# Designing a nanobody against YycF

The surface covered by this nanobody is an exposed β-strand edge, bordered by loops and by helices that offer both hydrophobic and charged side chains. It belongs to the transcriptional regulatory protein YycF from Paracoccus, whose sequence here may represent a single domain. All structures and outcomes are computed rather than measured, with each effect reflecting how a predicted interface is rated.

Target sequence: MLDILMIEDEPNIAEAVRFILSREGWQVALHGDGLGGIEAIRGAKPRLVILDVMLPHRSGTEILAELRGDHDPSLAATPVLMLTARGQAGLEMPQADAVLAKPFANNDLRAMVRRMLV

Starting nanobody: QVQLQESGGGLEQPGGSLRLSCATSGVLFSLISVGWYRQAPGKQRELVATFAPGGGPKYADFVEGRFTISRDNAKNTVYLQMNGLRPEDTAVYYCHALEELRPEIIYINYWGQGTQVTVSS

Predicted complex (target, then binder):
């Protein structure tokens, strides 16, 4: 079972996050586009999705809405950590389990993932 | 451990009233935004009202002055007074809390299990 699927179109951010989280022993896969994002989640069935709001073709909020509306209740309930621009209110993303603003400290990322991967 | 526990739902007639309560624990109530969402069968969960600490209440447009959100900091409880109920208000009502672990950087969403409100036609 995959621990983490990250959906992030900036390859430097995605690889940095994979490096940081893999050192904790978690298996991390990357998906670099909003296109195919929901299919990647369905196929991998990760324990946690890290999802950027700003993605080409399909936004993170659109992918999140599709996920929450999935017919499979366990998939629809997949924990989501949303990555967003600093200054956006967390009330705008109530379907996410948590929100982390960019830029973030490595310790904040690790702590949030650990909290969410009980 | 953050817990949100709703109560006060039930069956009512059009034009009637209900008061929903949400008791919170495991978080500093004065530092969280609290609110109510609702979800009718087959629909997306939608905001009804929020009450930010120091910011005051905000309401969705469909409320049209019929609902009042309030908070009692002594009891760590948020309320939704629902007046002028209509059949389209039929939904599960969920208590919501937003915790800012680090202001503008880390937010956590918490949800109650919901309380059913049914308004007969």
């Amino acid at each position: 079972m995959l621990d983490i699927l990250m959906i992030e179109d900036e390859p430097n951010i995605a690889e940095a996050v994979r490096f940081i989280l893999s050192r904790e022993g978690w298996q991390v896969a990357l998906h670099g586009d909003g296109l195919g994002g929901i299919e990647a989640i369905r196929g991998a069935k990760p324990r946690l999705v890290i999802l950027d709001v700003m993605l080409p073709h399909r936004s993170g909020t659109e992918i999140l809405a599709e996920l929450r509306g999935d017919h499979d209740p366990s998939l629809a309930a997949t924990p989501v950590l949303m990555l967003t621009a600093r200054g956006q209110a967390g009330l705008e993303m109530p379907q996410a389990d948590a929100v982390l603003a960019k830029p973030f400290a490595n310790n904040d990322l690790r702590a949030m993932v650990r909290r969410m991967l009980v | 451990q953050v817990q949100l526990q709703e109560s006060g739902g039930g069956l009512e007639q059009p034009g009637g009233s209900l008061r929903l309560s949400c008791a919170t624990s495991g978080v500093l109530f004065s530092l969280i935004s609290v609110g109510w969402y609702r979800q009718a069968p087959g629909k997306q969960r939608e905001l009804v009202a929020t009450f930010a600490p120091g910011g005051g209440p905000k309401y969705a447009d469909f409320v049209e002055g019929r609902f009042t959100i309030s908070r009692d900091n002594a009891k760590n409880t948020v309320y939704l007074q629902m007046n002028g109920l209509r059949p389209e208000d039929t939904a599960v009502y969920y208590c919501h809390a937003l915790e800012e672990l680090r202001p503008e950087i880390i937010y956590i969403n918490y949800w109650g299990q919901g309380t059913q409100v049914t308004v007969s036609s």

Numbering runs sequentially along each chain and follows no antibody scheme. Mutations are always in the binder, and each variant is built on, and compared with, the current lead, the best design at that point.

The starting binder lays its third complementarity-determining region (CDR3) along the target strand. Binder Ile105, Tyr107 and Asn109 form backbone hydrogen bonds with target Ala101, Val99 and Asp97, respectively. On one side, binder Ile106 and Ile108 meet target Met112, Arg102 forms a salt bridge with target Asp108, and Tyr110 hydrogen-bonds to target Arg115. On the other, binder Leu98 rests against target Gly90 and Leu91, while framework Tyr37 and Trp111 cover target Pro94.

## Leu98Val, Ile105Leu, Ile106Tyr and Tyr107Trp

This variant scores far below the starting design, and no reliable binding arrangement emerges. In the parent, binder Ile106 lies against target Leu100, Asp108 and Met112, and Tyr107 against target Gly90 and Val99. Enlarging both may crowd the paired strands, though any of the four mutations could contribute.

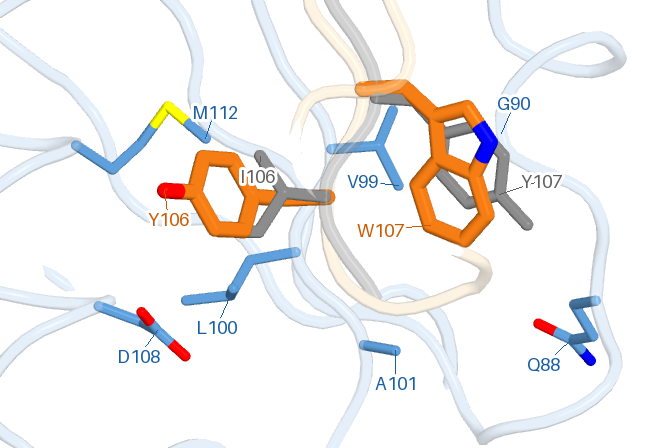
Tyr107Trp and Ile106Tyr near target Gly90, Val99, Leu100 and Met112, with old side chains gray, new ones orange and target residues blue. Each close-up shows one of several predicted models, with close polar atoms joined by dashes; the text counts only contacts that most of the models share.

## Ile32Leu, Ala52Leu, Leu98Asn and Arg102Lys

These mutations come out ahead in the prediction and become the current lead. In CDR3, Asn98 keeps the contact with target Leu91 but gives up Gly90, and Lys102 preserves the salt bridge to target Asp108. Leu32 in CDR1 and Leu52 in CDR2 make no persistent contact. Binder Pro53 and His96, however, now reach target Leu91 and Pro94, respectively, so fuller coverage of this hydrophobic patch may explain the gain.

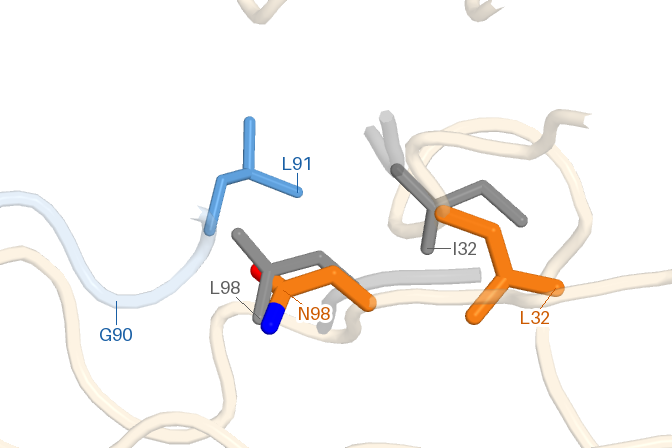
Leu98Asn and Ile32Leu, shown with target Gly90 and Leu91.

## Gly56Lys, Glu104Gly and Ile108Val

The combination is predicted to boost binding and is carried forward as the current lead. The contacts do not explain why. Position 56 in CDR2 stays clear of the target, and position 104 only grazes target Arg86 and Ala101 before and after. Val108 touches target Met112 and Arg115 more lightly than isoleucine does.

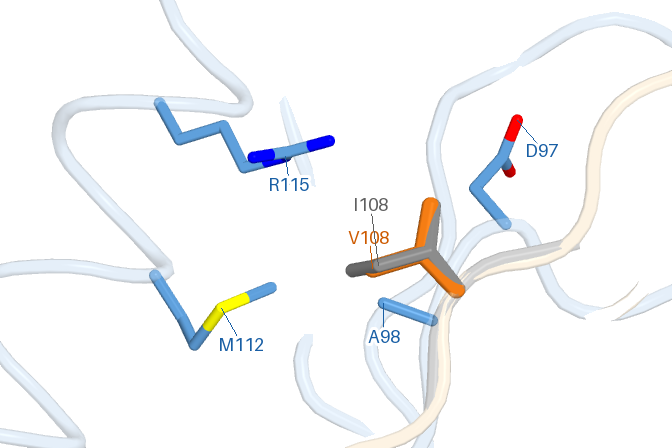
Ile108Val beside target Asp97, Ala98, Met112 and Arg115.

## Leu52Phe, Asn98Ser, Ile105Leu and Tyr110Gly

Here the design falls far behind the current lead in the prediction. Binder Phe52 meets target Leu91, but Ser98 lets go of it, and Gly110 cannot hydrogen-bond to target Arg115 as tyrosine does.

The binder also moves, apparently slipping along the strand by one residue. Its Gly104 and Ile106 now pair with target Ala101 and Val99, and Leu105 occupies the site on target Leu100, Asp108 and Met112 formerly held by Ile106. This alternative register seems a poor substitute for the original.

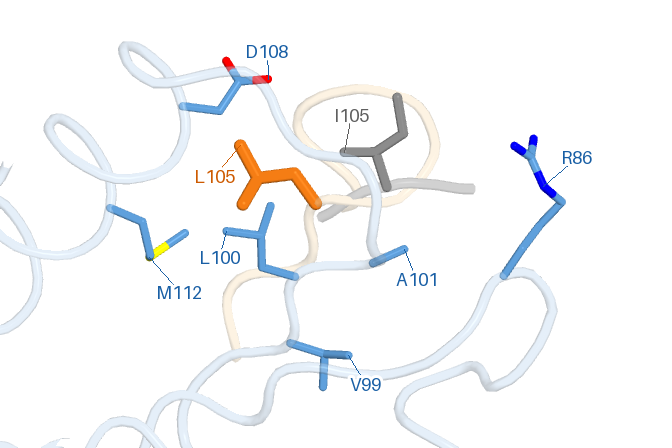
Ile105Leu with target Val99, Leu100, Ala101, Asp108 and Met112.

## His96Trp, Val108His and Asn109Tyr

Predicted to be severely damaging, this set leaves the binder's placement uncertain. In the current lead, Asn109 hydrogen-bonds to the backbone of target Met93 and Ala96 and, like binder His96, touches target Pro94. A small amide suits such a loop because it can both donate and accept hydrogen bonds at short range. Tyrosine probably cannot reproduce that geometry, and the other enlarged side chains may add crowding.

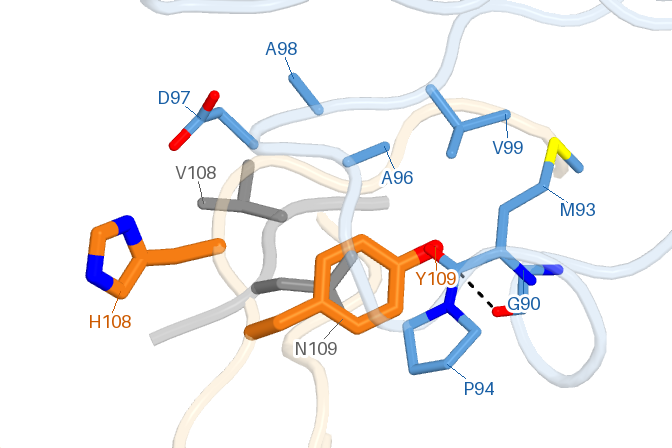
Asn109Tyr and Val108His beside target Met93, Pro94, Ala96 and Asp97.

## Asn98Asp, Ile105Asn, Tyr107Arg and Val108Tyr

The variant scores well below the current lead. Binder Asn105 and Arg107 retain their backbone bonds, and Tyr108 gains firmer contact with target Ala98, Met112 and Arg115. However, Asp98 loses target Leu91 and Arg107 loses target Gly90. Placing charges beside this nonpolar patch plausibly costs more than the added packing returns.

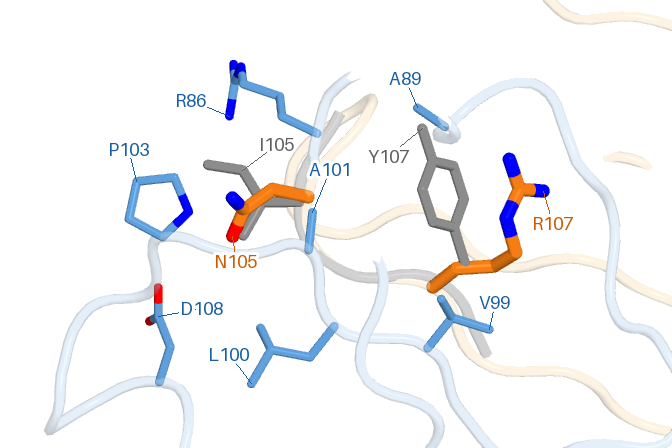
Tyr107Arg and Ile105Asn along target Val99, Leu100 and Ala101.

## Leu52Pro, Pro53Ala and Lys102Arg

These changes are predicted to diminish binding. Binder Arg102 makes the same salt bridge to target Asp108 as lysine, so CDR2 is the likelier cause. There, Pro53 rests against target Leu91 and Leu52 brushes it in the current lead, whereas neither replacement stays in contact.

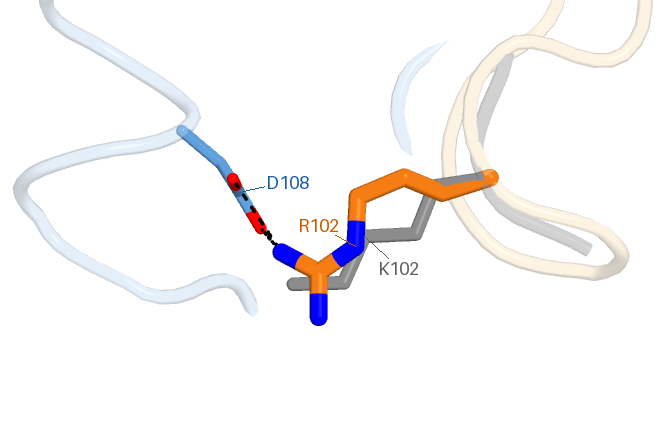
Lys102Arg opposite target Asp108.

## Ile105Ala, Asn109Leu and Tyr110Leu

The prediction puts this variant far behind. Binder Ala105 and Leu109 keep their backbone pairing, and Leu109 fits against target Pro94, Ala96 and Asp97. Yet leucine has no polar side-chain group, so the bonds from position 109 to target Met93 and Ala96 disappear, as does the bond from position 110 to target Arg115. Hydrophobic contact apparently does not replace these interactions.

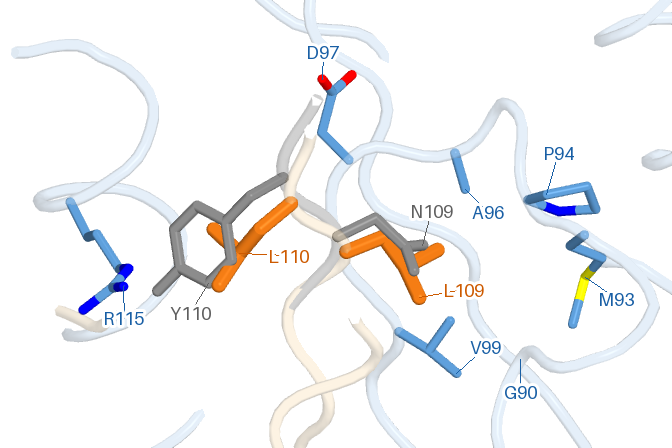
Asn109Leu and Tyr110Leu with target Met93, Pro94, Ala96, Asp97 and Arg115.

## Lys102Tyr, Ile106Leu, Asn109Tyr and Tyr110Leu

A large predicted loss follows, with no dependable model of the complex. The mutations remove the charge that pairs with target Asp108, the amide that binds the loop around target Pro94 and the hydroxyl available to target Arg115. They also reshape the side chain over target Leu100. With so much altered, the loss cannot be assigned to one position.

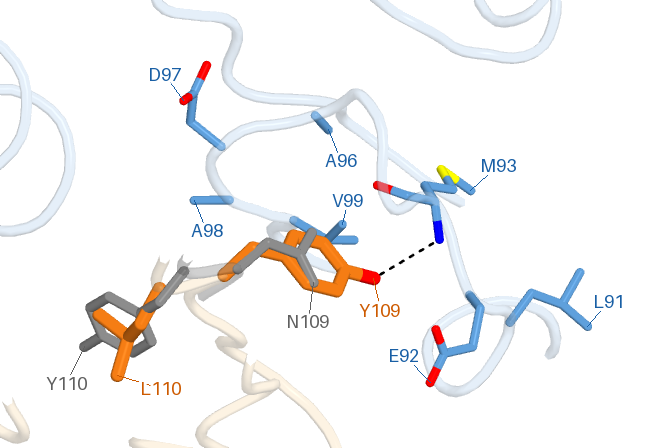
Asn109Tyr and Tyr110Leu near target Met93, Ala96, Asp97 and Val99.

## Pro53Ser, Glu99Asp and Ile105Thr

This variant scores below the current lead. Binder Thr105 maintains the backbone bond to target Ala101, while the shorter Asp99 in CDR3 forfeits a marginal contact with target Arg115. The clearest change is that Ser53 no longer meets target Leu91, again suggesting that the nonpolar proline ring is useful there.

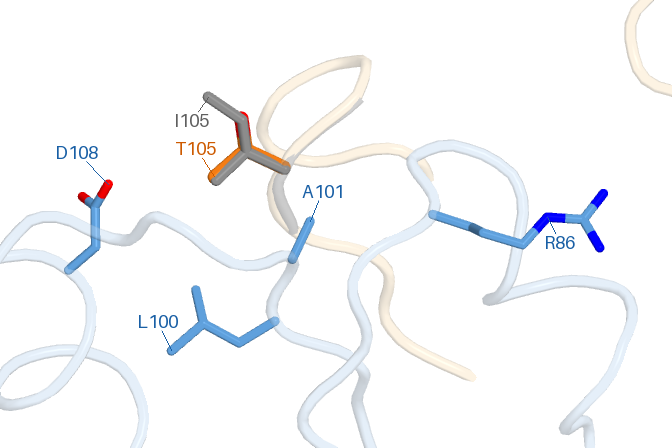
Ile105Thr near target Arg86, Leu100, Ala101 and Asp108.

## His96Tyr, Asn98Gln, Ile105Val and Tyr107Asn

Together these are predicted to diminish binding sharply. Binder Tyr96 adds contact with target Glu92 and Val105 keeps its backbone bond, but Gln98 only skims target Leu91. Asn107 gains a hydrogen bond to the backbone of target Ala89 while surrendering the tyrosine's packing against target Gly90 and Val99. Glycine leaves a flat surface that suits an aromatic ring, and a small amide probably covers it poorly.

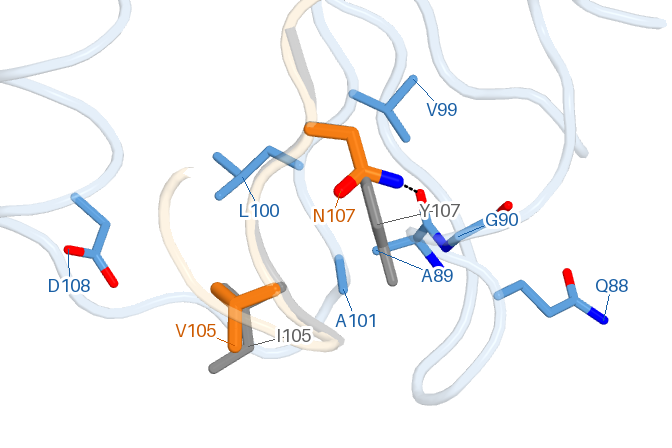
Tyr107Asn and Ile105Val with target Ala89, Gly90, Val99 and Ala101.

## Ser33Phe, Tyr107Ile and Val108Trp

The design comes out behind in the prediction. Binder Ile107 preserves hydrophobic contact with target Gly90 and Val99, and Trp108 spreads across target Ala98, Met112, Arg115 and Met116. Meanwhile, binder Ile106 loses target Leu100, and Phe33 in CDR1 lacks the serine's contact with target Leu91. The bulky tryptophan may gain its surface at the expense of its neighbor's fit.

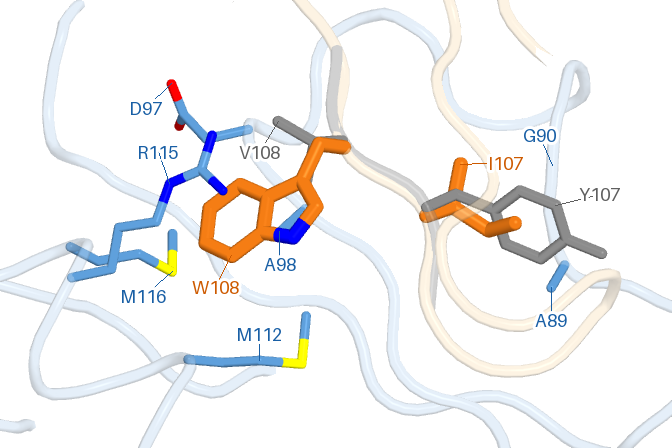
Tyr107Ile and Val108Trp with target Gly90, Ala98, Met112, Arg115 and Met116.

## Leu28Ile, Phe29Ser and Ile105Lys

This set is predicted to be advantageous and becomes the current lead. Binder Lys105 keeps the backbone bond to target Ala101 and adds a hydrogen bond to the backbone of target Pro103, a task suited to a long side chain ending in a donor. Positions 28 and 29 make no lasting contact, but nearby Leu32 now reaches target Leu91. Either the new bond or an adjustment of CDR1 could account for the gain.

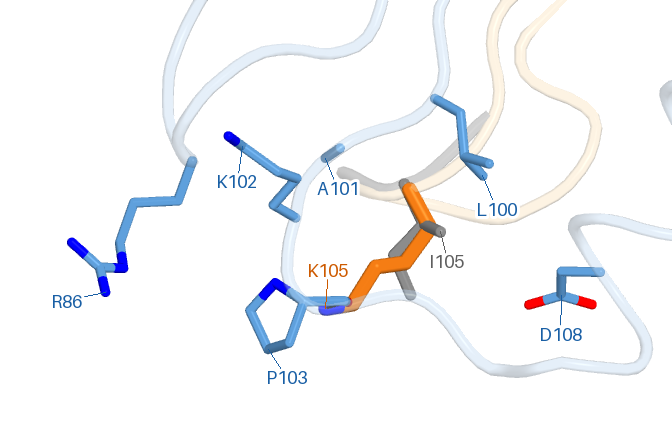
Ile105Lys beside target Ala101, Lys102 and Pro103.

## Asn98Phe, Lys102Tyr and Val108Asn

The variant scores far below the current lead and cannot be placed on the target with confidence. Tyrosine at binder position 102 cannot form the salt bridge to target Asp108, a plausible contributor. Phe98 also brings bulk to a site beside target Leu91, and Asn108 replaces a nonpolar contact with target Arg115, so the cause remains unresolved.

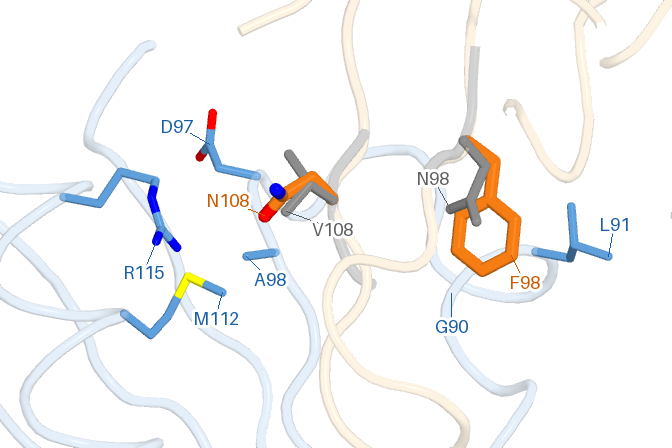
Val108Asn and Asn98Phe with target Gly90, Leu91, Met112 and Arg115.

## Leu101Phe, Tyr107Lys and Tyr110Phe

These CDR3 mutations are predicted to be strongly damaging. Binder Phe101 gains packing against target Arg115, but Phe110, lacking a hydroxyl, loses its hydrogen bond to that residue. Lys107 bonds to the backbone of target Ala89 instead of covering target Gly90 and Val99. Binder Leu32, Pro53 and Asn98 all lose target Leu91, suggesting that the Tyr107 ring helps hold this side of the interface together.

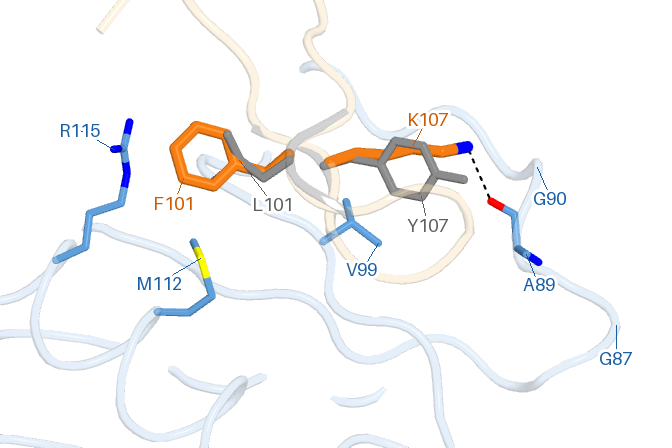
Tyr107Lys and Leu101Phe with target Ala89, Gly90, Val99 and Arg115.

## Ser29Val, Pro53Ser, Glu99Asp and Lys105Thr

In the prediction, this combination trails by a wide margin. Binder Thr105 keeps its pairing with target Ala101 but loses the bond to target Pro103. Ser53 and Leu32 both leave target Leu91, although Ser33 gains contact with it. Positions 29 and 99 remain away from the target. The loss is consistent with roles for both Lys105 and Pro53, without separating them.

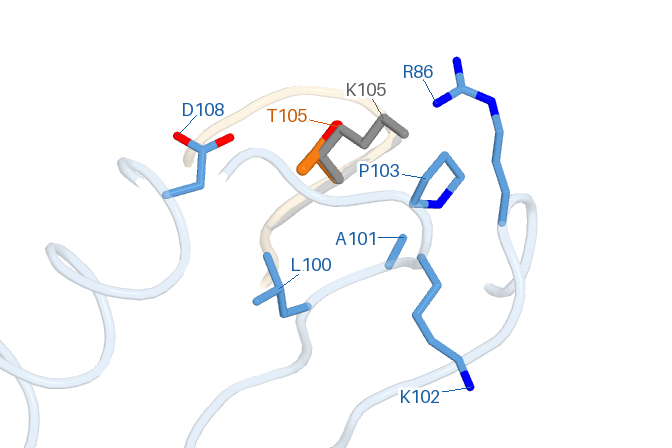
Lys105Thr near target Arg86, Ala101, Lys102 and Pro103.

## Ser29Val, Pro53Arg, Asn98Leu and Lys105Thr

This variant also scores far below the current lead. Binder Leu98 restores the starting contacts with target Gly90 and Leu91, but Arg53 and Leu32 lose target Leu91, His96 loses target Pro94, and Thr105 lacks the bond to target Pro103. Val29 stays off the interface. Better local packing at position 98 apparently cannot offset these losses.

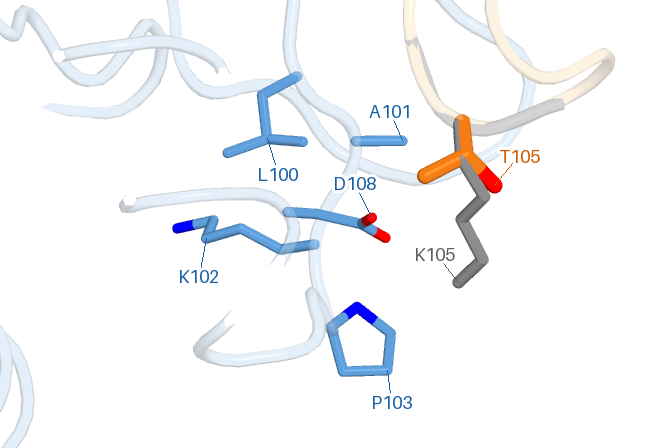
Lys105Thr with target Leu100, Ala101, Pro103 and Asp108.

## The final design

The best design carries Leu28Ile, Phe29Ser, Ile32Leu, Ala52Leu, Gly56Lys, Leu98Asn, Arg102Lys, Glu104Gly, Ile105Lys and Ile108Val. It scores far above the starting nanobody, and its interface is predicted with confidence.

Final sequence: QVQLQESGGGLEQPGGSLRLSCATSGVISSLLSVGWYRQAPGKQRELVATFLPGGKPKYADFVEGRFTISRDNAKNTVYLQMNGLRPEDTAVYYCHANEELKPGKIYVNYWGQGTQVTVSS

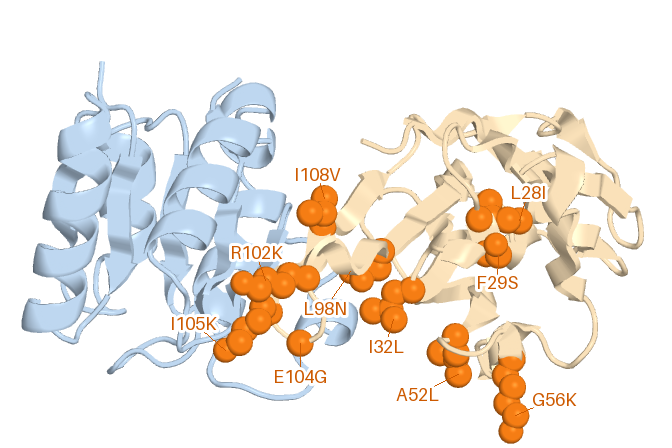
The final complex, with the target pale blue, the binder pale orange and side chains that differ from the start as orange spheres.

## What the target asks of a binder

Because mutations were made in groups, individual preferences are inferences. The predictions favor a CDR3 that pairs in register with target Ala101, Val99 and Asp97, with well-matched side chains along it. Binder position 106 suits isoleucine over target Leu100 and Met112, position 107 a tyrosine over target Gly90 and Val99, and position 108 a compact nonpolar residue such as valine.

The favored polar anchors are binder Asn109 for the backbone of target Met93 and Ala96, Tyr110 for target Arg115, Lys105 for the backbone of target Pro103, and a positive charge at position 102 for target Asp108. Binder Leu32, Pro53 and Asn98 surround target Leu91, while Tyr37, His96 and Trp111 cover target Pro94.

The predictions disfavor charged or small polar residues at binder position 107, bulky rings at 108 or 109, replacement of Pro53, and removal of the polar anchors, even when the variant gains packing elsewhere.